# Shaping a nanobody against an IS66 Orf2 family protein

How can a binder grip a surface that mixes oily side chains with charges of both signs? That is the problem posed by this site on an IS66 Orf2 family protein from an uncultured bacterium. Nonpolar groups favor being covered, while the charges beside them need either a partner or access to water.

The target sequence: MFINESEIESIYLYKEAIDFRNGINGLSIFVERELEKNLFSRSLFVFINRNKSKLKVLYWDDNGFCLWQKRLEKSKYSWPIHMSSDKTIALTIQQFKWMLEGFNLRYWKPHEVLKYEKII

The starting binder, a 118-residue nanobody: QVQLVESGGGLVQAGGSLRLSCAASRSTSDISAFGWYRQAPGKQRELVADIKNDGRIKYADSVKGRFTIARDNAKNTAYLQMNSLKPEDTAVYYCNAFDKSDGTRVLWGQGTQVTVSS

Co-folded model of the target and the binder:
Amino acid sequence: MFINESEIESIYLYKEAIDFRNGINGLSIFVERELEKNLFSRSLFVFINRNKSKLKVLYWDDNGFCLWQKRLEKSKYSWPIHMSSDKTIALTIQQFKWMLEGFNLRYWKPHEVLKYEKII
Amino acid sequence: QVQLVESGGGLVQAGGSLRLSCAASRSTSDISAFGWYRQAPGKQRELVADIKNDGRIKYADSVKGRFTIARDNAKNTAYLQMNSLKPEDTAVYYCNAFDKSDGTRVLWGQGTQVTVSS
Repeated sequence: MFINESEIESIYLYKEAIDFRNGINGLSIFVERELEKNLFSRSLFVFINRNKSKLKVLYWDDNGFCLWQKRLEKSKYSWPIHMSSDKTIALTIQQFKWMLEGFNLRYWKPHEVLKYEKII
Repeated sequence: QVQLVESGGGLVQAGGSLRLSCAASRSTSDISAFGWYRQAPGKQRELVADIKNDGRIKYADSVKGRFTIARDNAKNTAYLQMNSLKPEDTAVYYCNAFDKSDGTRVLWGQGTQVTVSS
């Protein structure tokens, strides 16, 4: 994926599965009409297939739409659907990198209730 | 496999009316949104109207007050009533739908020609 990380505004992950026969045209229409997000921002729009073995990233690259796809060959993505009640989940760049490596983001969330618990 | 079948296009004089229909081919489809796009020769495809399954509706500014979108959820069918037609409404009109029955799929119809003569 040819992207300067410092230029990324937002990373939006769609919670539900999509049919991966959707290409750039289908996904861009879906982002605009259903997610109601700015397609031409420096944002990444991340989608998952039904069996969670493949993800797609739709993004705008100054003069065109790019569609990047990754398949895990022996495992499945841990899709973090419980991190938000909205249709999309906003990720940090670090969370996105961990998810791409197959980590379950649920286990990497800081414990908010006990902020003075860990005196190290 | 779900297909969208459009009908209702044709030739009409300015000031006239047409009603477009778009039916999903399977009765068990879960369509979250229908949309109508149009494309005139040499122009980019534009969204004309959008209706969601919760009843939210959007129109392009160029058609507000003249076009009405509706849907019949029992028939998985969308309608576009086009009134007070103008020559600039001449285009191929495409139905679009989001089918969520088996993961979200974005579907397109084949298009129907609408020609408005002066």

Numbering runs sequentially along each chain and follows no antibody scheme. On the target, a helical stretch presents G26, I29, F30, R33 and E34, a strand contributes Y14, and loops supply E16 through D19, R21, N22, E36 and R50.

All structures and binding effects here are computed, not measured, and may be mistaken. Each step mutates the binder and is compared with the parent, the best design up to that point.

## N96→G and F98→A

What happens when N96→G and F98→A trim the binder's CDR3 loop? The predicted loss is large. In the parent, N96 hydrogen-bonds to target R33, and F98 rests against target I29, F30, R33 and E34. The variant has no reliable bound structure. Removing the ring plausibly leaves a hollow, but either mutation could be responsible.

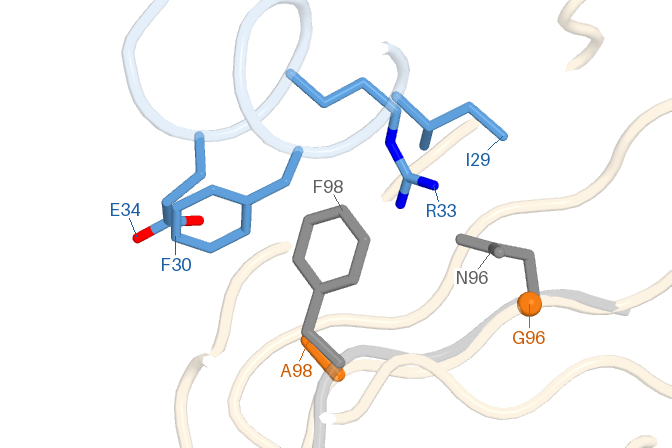
F98→A and N96→G laid onto the parent's pose near target I29, F30, R33 and E34, with old side chains gray, new ones orange and target residues blue. These views use one predicted model apiece and draw its polar contacts as dashes; only those that persist from model to model count as bonds in the text.

## K52→E and T104→G

How does the binder respond to K52→E with T104→G? The pair is predicted to be very harmful, and no dependable pose emerges. K52, in CDR2, hydrogen-bonds to the backbone of target R33, a donor role glutamate cannot fill. T104, in CDR3, touches target I18 and F30 while its backbone bonds to A17, D19 and N22. Glycine may loosen that arrangement, though the effects cannot be separated.

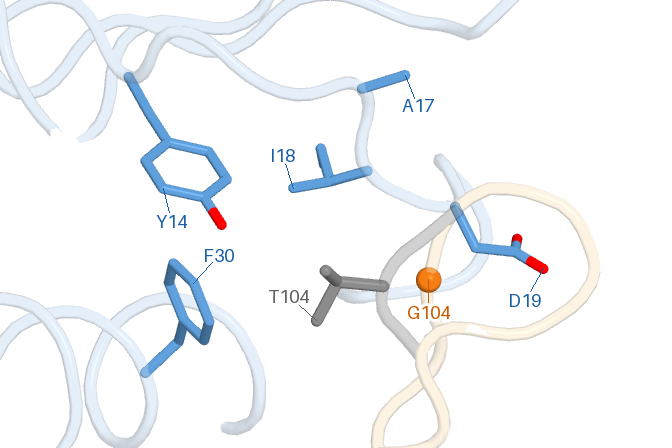
T104→G laid onto the parent's pose, with target Y14, A17, I18, D19 and F30.

## N96→V and T104→D

What about N96→V with T104→D? Again the result is a large predicted loss, with no trustworthy placement. Valine cannot make the side-chain hydrogen bond that N96 offers target R33. Aspartate would put a charge beside the target's nonpolar I18 and F30, which is probably costly, although it is not tested alone.

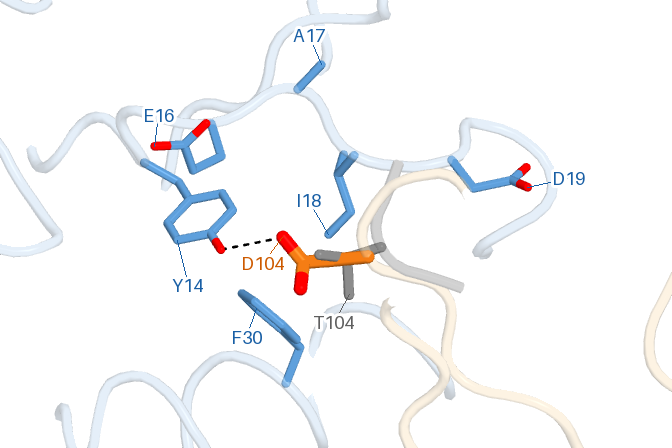
T104→D beside target Y14, E16, A17, I18, D19 and F30.

## D102→E and V106→I

Does it matter if D102→E and V106→I each add a carbon to CDR3? The pair is predicted to be harmless, with no real gain, so the parent stays. E102 keeps the salt bridge to target R50 but loses the packing against it. I106, like valine, touches target N22 and G26 and bonds to N22 through its backbone. Binder Y37 also gains a hydrogen bond to target R33. Similar chemistry seems to do a similar job.

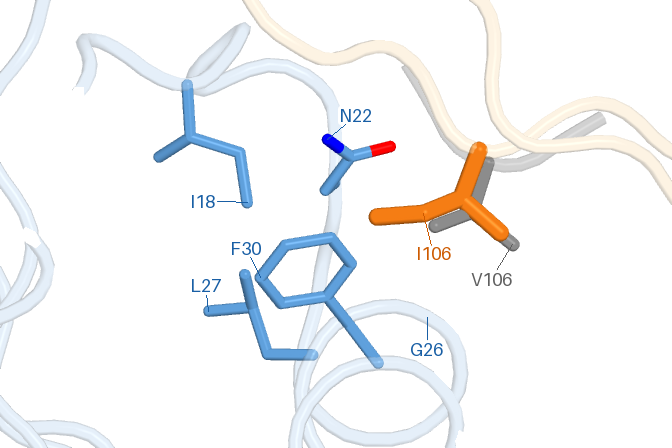
V106→I with target I18, N22, G26, L27 and F30.

## A33→I and D102→K

What follows from A33→I in CDR1 and the charge reversal D102→K? Together they bring a predicted gain, and both enter the new parent. Binder A33 only grazes target R33, whereas isoleucine lies against R33 and E34, whose carbon stems can support nonpolar packing. K102 gives up the salt bridge and hardly reaches target R50.

Nearby, binder S32 gains a hydrogen bond to target E34, K52 pairs with target E36, and K58 comes close to the like-charged target R33. Binder F34, Y37 and N96 lose their contacts with R33. The added packing is a plausible cause, but neither mutation is isolated.

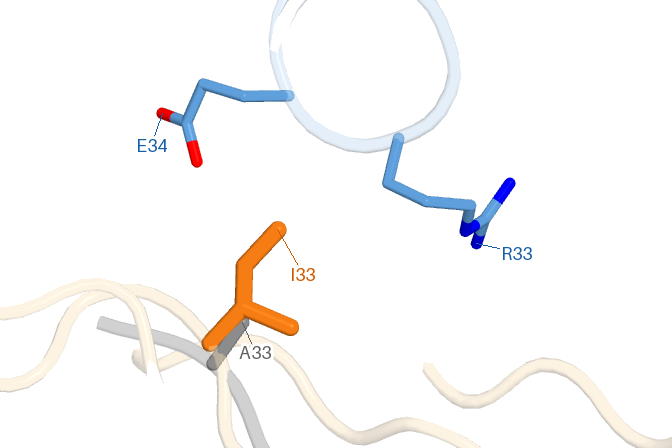
Binder A33→I against target R33 and E34.

## K58→F

How does K58→F fare in CDR2? A large loss is predicted. The lysine lies against target R33 despite their shared positive charge, and an aromatic ring can in principle stack on arginine. Yet the variant finds no convincing pose. The ring may be too bulky here, but the contacts do not settle the cause.

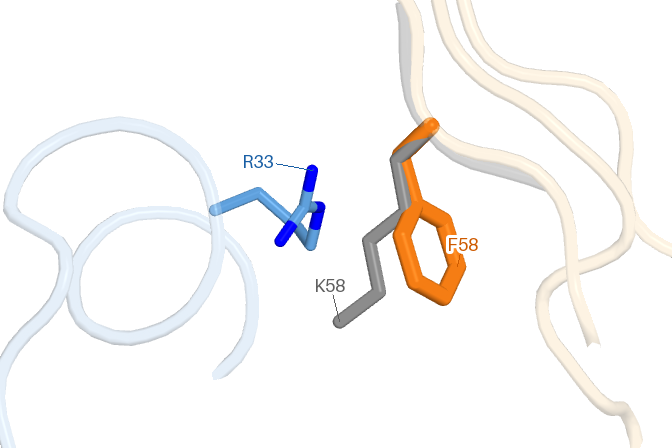
K58→F laid onto the parent's pose beside target R33.

## R56→N and T104→A

What do R56→N and T104→A do together? They are predicted to be strongly harmful. In CDR2, R56 forms a salt bridge with target E36 while sitting near target K87, and asparagine makes no lasting contact. A104 keeps threonine's backbone bonds and still touches target I18 and F30. Binder V106 gains contact with target F30, while R105 stops packing against target R21. The lost bridge and the smaller side chain at 104 could each contribute.

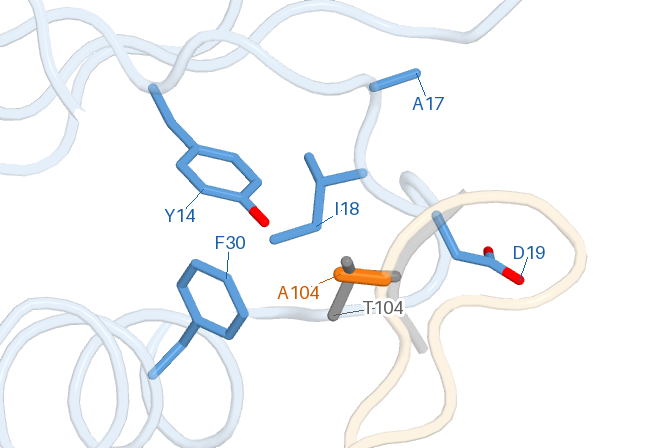
T104→A among target Y14, A17, I18, D19 and F30.

## T104→V

And T104→V by itself? This mutation is predicted to be helpful and is carried forward. Valine has threonine's shape, with a methyl in place of the hydroxyl. It preserves the backbone bonds to target A17, D19 and N22 and extends the packing from I18 and F30 to Y14, although binder K100 loses a hydrogen bond to Y14. A fully nonpolar side chain of this size apparently suits the pocket.

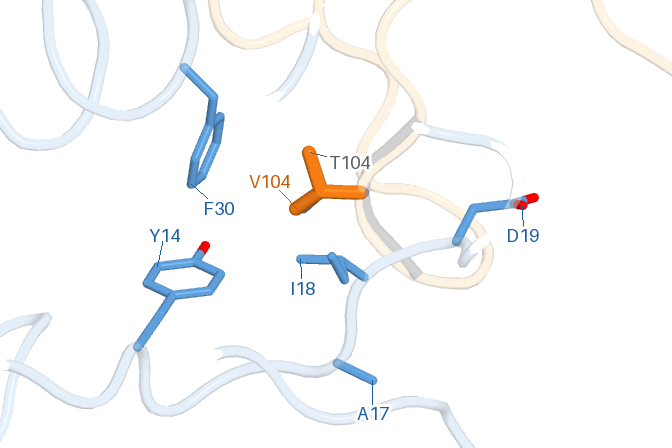
T104→V among target Y14, A17, I18, D19 and F30.

## R105→E

What is the effect of reversing a CDR3 charge with R105→E? It produces a large predicted loss. R105 lies along target D19 and R21, close to the latter's positive charge. Glutamate forms a salt bridge with R21 but brings its own charge near D19. That repulsion may outweigh the bridge, or arginine's long side chain may simply cover this surface better.

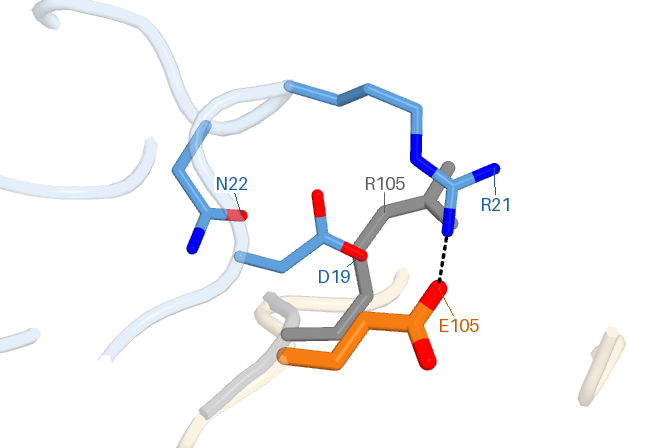
R105→E with target D19, R21 and N22.

## F98→M and K100→V

Where do F98→M and K100→V leave the design? They are predicted to be very harmful. Methionine still touches target I29 and F30 but misses R33 and E34, which the ring reaches. K100, in CDR3, forms salt bridges with target E16 and E34, while valine holds no stable contact. Both mutations shed interactions, so neither can take the blame alone.

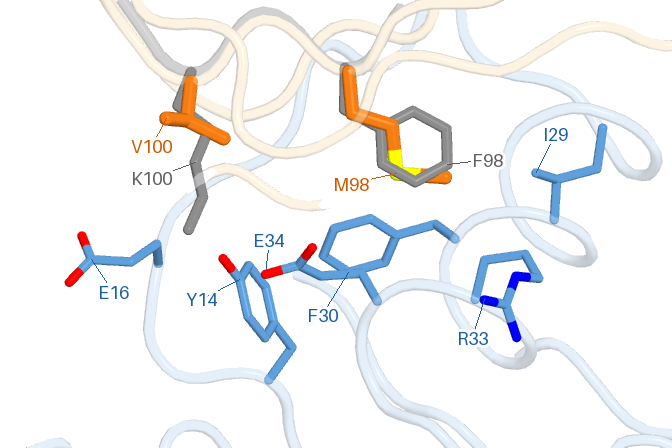
F98→M and K100→V with target Y14, E16, I29, F30, R33 and E34.

## K52→R and V104→I

How do the conservative swaps K52→R and V104→I turn out? The predicted loss is large. R52 keeps lysine's contacts and adds a salt bridge to target E34, but it also approaches target K87, and binder K100 loses its own bridge to E34. I104 touches the same residues as valine. Competition for E34 or crowding at 104 is possible, though the contacts give no clear explanation.

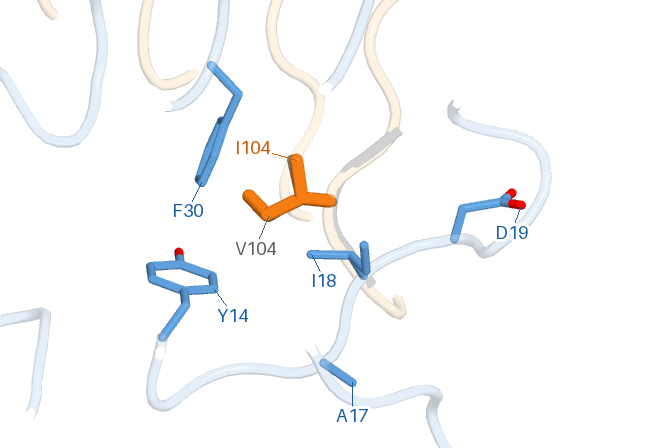
V104→I among target Y14, A17, I18, D19 and F30.

## F98→D and G103→D

What if F98→D and G103→D add acids to CDR3? Another large loss is predicted, despite new salt bridges. D98 pairs with target R33 but sits near E34 and abandons I29 and F30. D103 presses on target A17, I18, D19 and R50, which glycine only brushes, and pairs with R50. Binder N96 regains its bond to target R33, while K58 leaves R33 and K100 loses its bridge to target E16. The new charge pairs seem unable to replace what is lost.

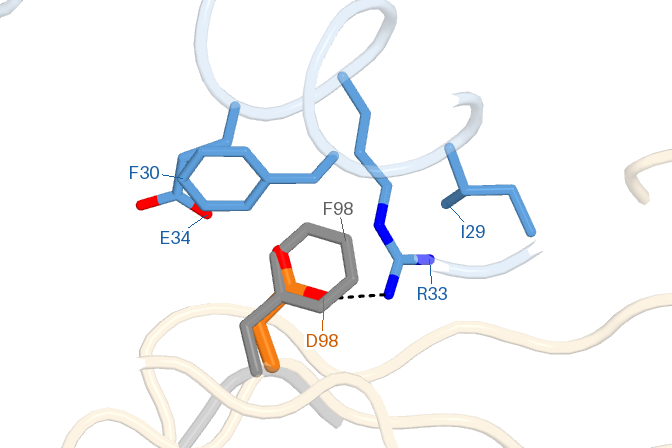
F98→D facing target I29, F30, R33 and E34.

## F98→G

What does F98→G do alone? It is predicted to be severely harmful, leaving no credible bound structure. Glycine removes the ring that spans target I29, F30, R33 and E34, and it makes the backbone more flexible. This single mutation supports the inference that F98 anchors the interface, consistent with the losses that accompany alanine, methionine and aspartate there.

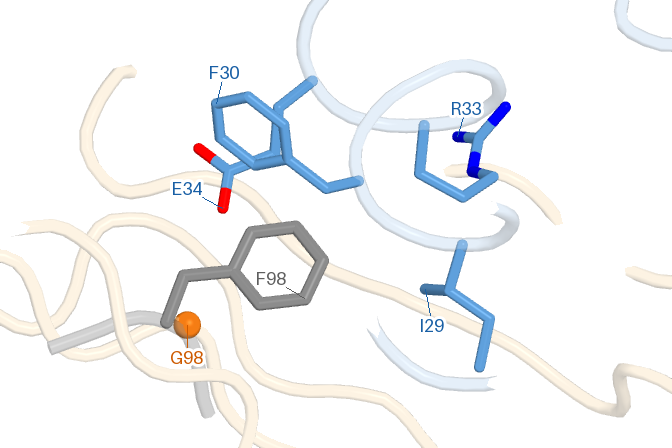
F98→G facing target I29, F30, R33 and E34.

## K100→H

How does K100→H compare? It gives a predicted gain and joins the parent. Lysine's salt bridges to target E16 and E34 become hydrogen bonds, and the histidine ring also rests against E16. A compact, less flexible polar group may satisfy these acids while adding packing, so a full positive charge appears unnecessary.

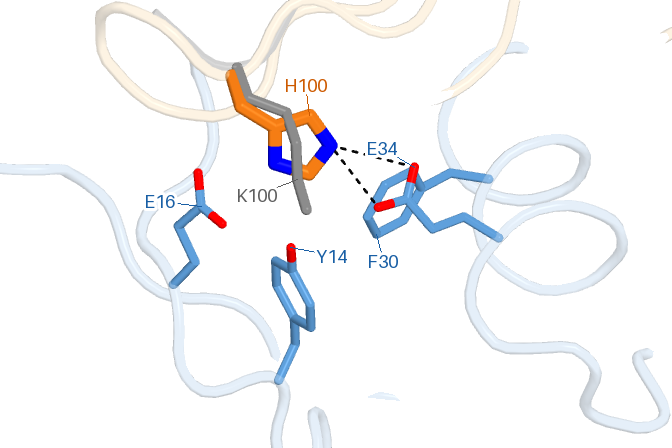
K100→H with target Y14, E16, F30 and E34.

## N96→L and G103→T

What comes of N96→L with G103→T? The pair is predicted to be harmful. Leucine, like asparagine in this parent, scarcely reaches target I29. Threonine packs against target A17, I18 and D19, while binder F98 loses contact with target R33. The added bulk may shift CDR3, though it is unclear which mutation would do so.

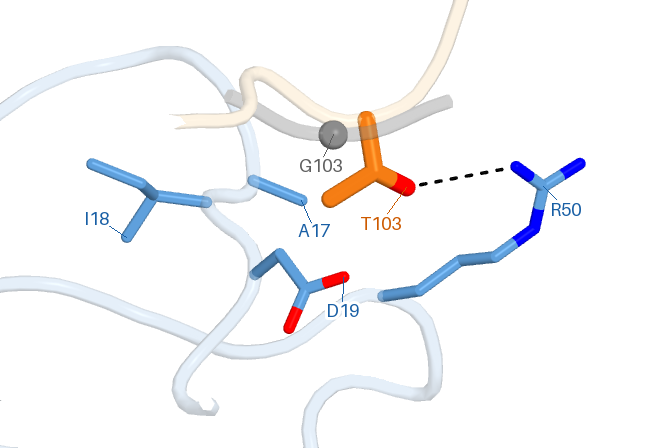
G103→T beside target A17, I18, D19 and R50.

## G103→A

And G103→A alone? It is predicted to be harmless but no improvement, so glycine stays. Alanine turns faint contact with target A17, I18 and D19 into packing, while binder K102 comes near the like-charged target R50. These effects may cancel, or the extra packing may count for little.

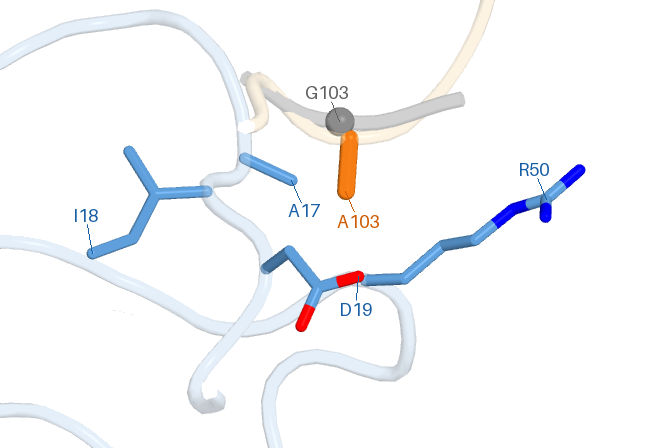
G103→A beside target A17, I18, D19 and R50.

## K52→G and K58→N

What happens when K52→G and K58→N remove lysines from CDR2? The result is a predicted loss. Both lysines sit near the positive target R33, so some repulsion should ease. However, G52 forfeits the hydrogen bond to R33's backbone and the salt bridge to target E36. N58 only skims R33, and binder I33 stops packing against it. The lost interactions probably outweigh the relief.

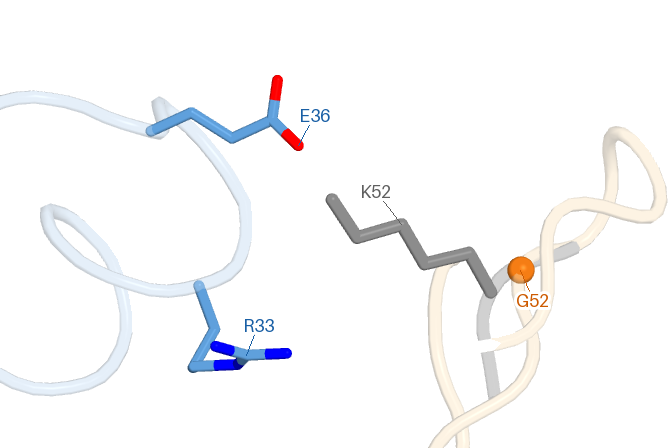
K52→G near target R33 and E36.

## R105→Q and V106→L

How do R105→Q and V106→L perform? They are predicted to be harmful. Glutamine touches target D19 but no longer R21. Leucine keeps the backbone bond to target N22 and the contact with G26, but stops packing against N22. Binder K52 moves away from target R33's charge, and F98 loses contact with target R33 and E34. Thinner packing may explain the loss, with either mutation contributing.

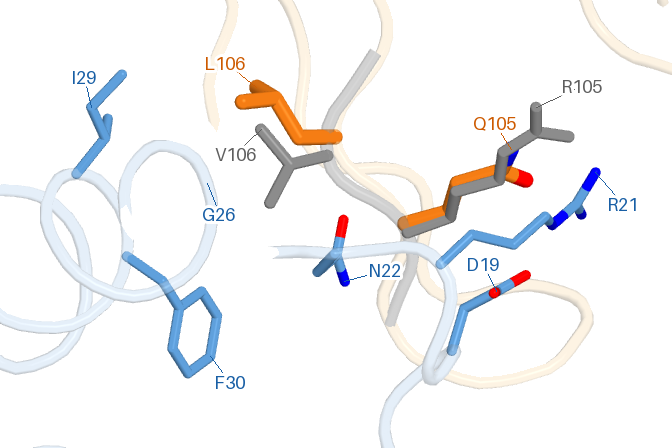
R105→Q and V106→L with target D19, R21, N22, G26, I29 and F30.

## The best design

The best design carries A33→I, K100→H, D102→K and T104→V. It shows a large predicted gain over the start, and its interface is modelled with confidence.

Its sequence: QVQLVESGGGLVQAGGSLRLSCAASRSTSDISIFGWYRQAPGKQRELVADIKNDGRIKYADSVKGRFTIARDNAKNTAYLQMNSLKPEDTAVYYCNAFDHSKGVRVLWGQGTQVTVSS

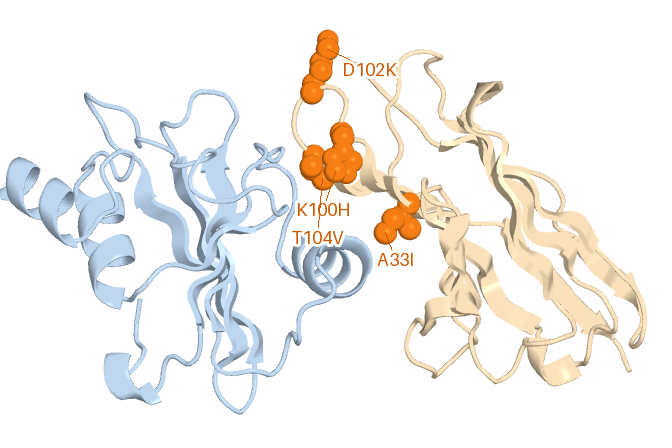
The whole final complex, with the target pale blue, the binder pale orange and side chains that differ from the start as orange spheres.

## What this target wants

The predictions favor a nonpolar core supplied by CDR3. Binder F98 spreads an aromatic ring over target I29, F30, R33 and E34. V104 fits against target Y14, I18 and F30 while its backbone bonds to A17, D19 and N22. A branched residue at binder 106, valine or isoleucine, covers target N22 and G26, and framework W108 rests on target I29.

Around that core, the predictions favor histidine at binder 100 for target E16 and E34, and arginine at 105 along target D19 and R21. Target R33 is met by binder I33, L47 and the acidic D50, while binder K52 and R56 pair with target E36. A salt bridge from binder 102 to target R50 appears dispensable.

The predictions argue against removing the ring at binder 98, placing phenylalanine at 58 or putting glutamate at 105. Less firmly, since the evidence comes from paired mutations, they discourage stripping the basic residues from CDR2, going beyond alanine in size at 103, or departing from valine's size and nonpolar character at 104. On this surface of mixed charges, they favor preserving close packing over adding a salt bridge beside a like charge.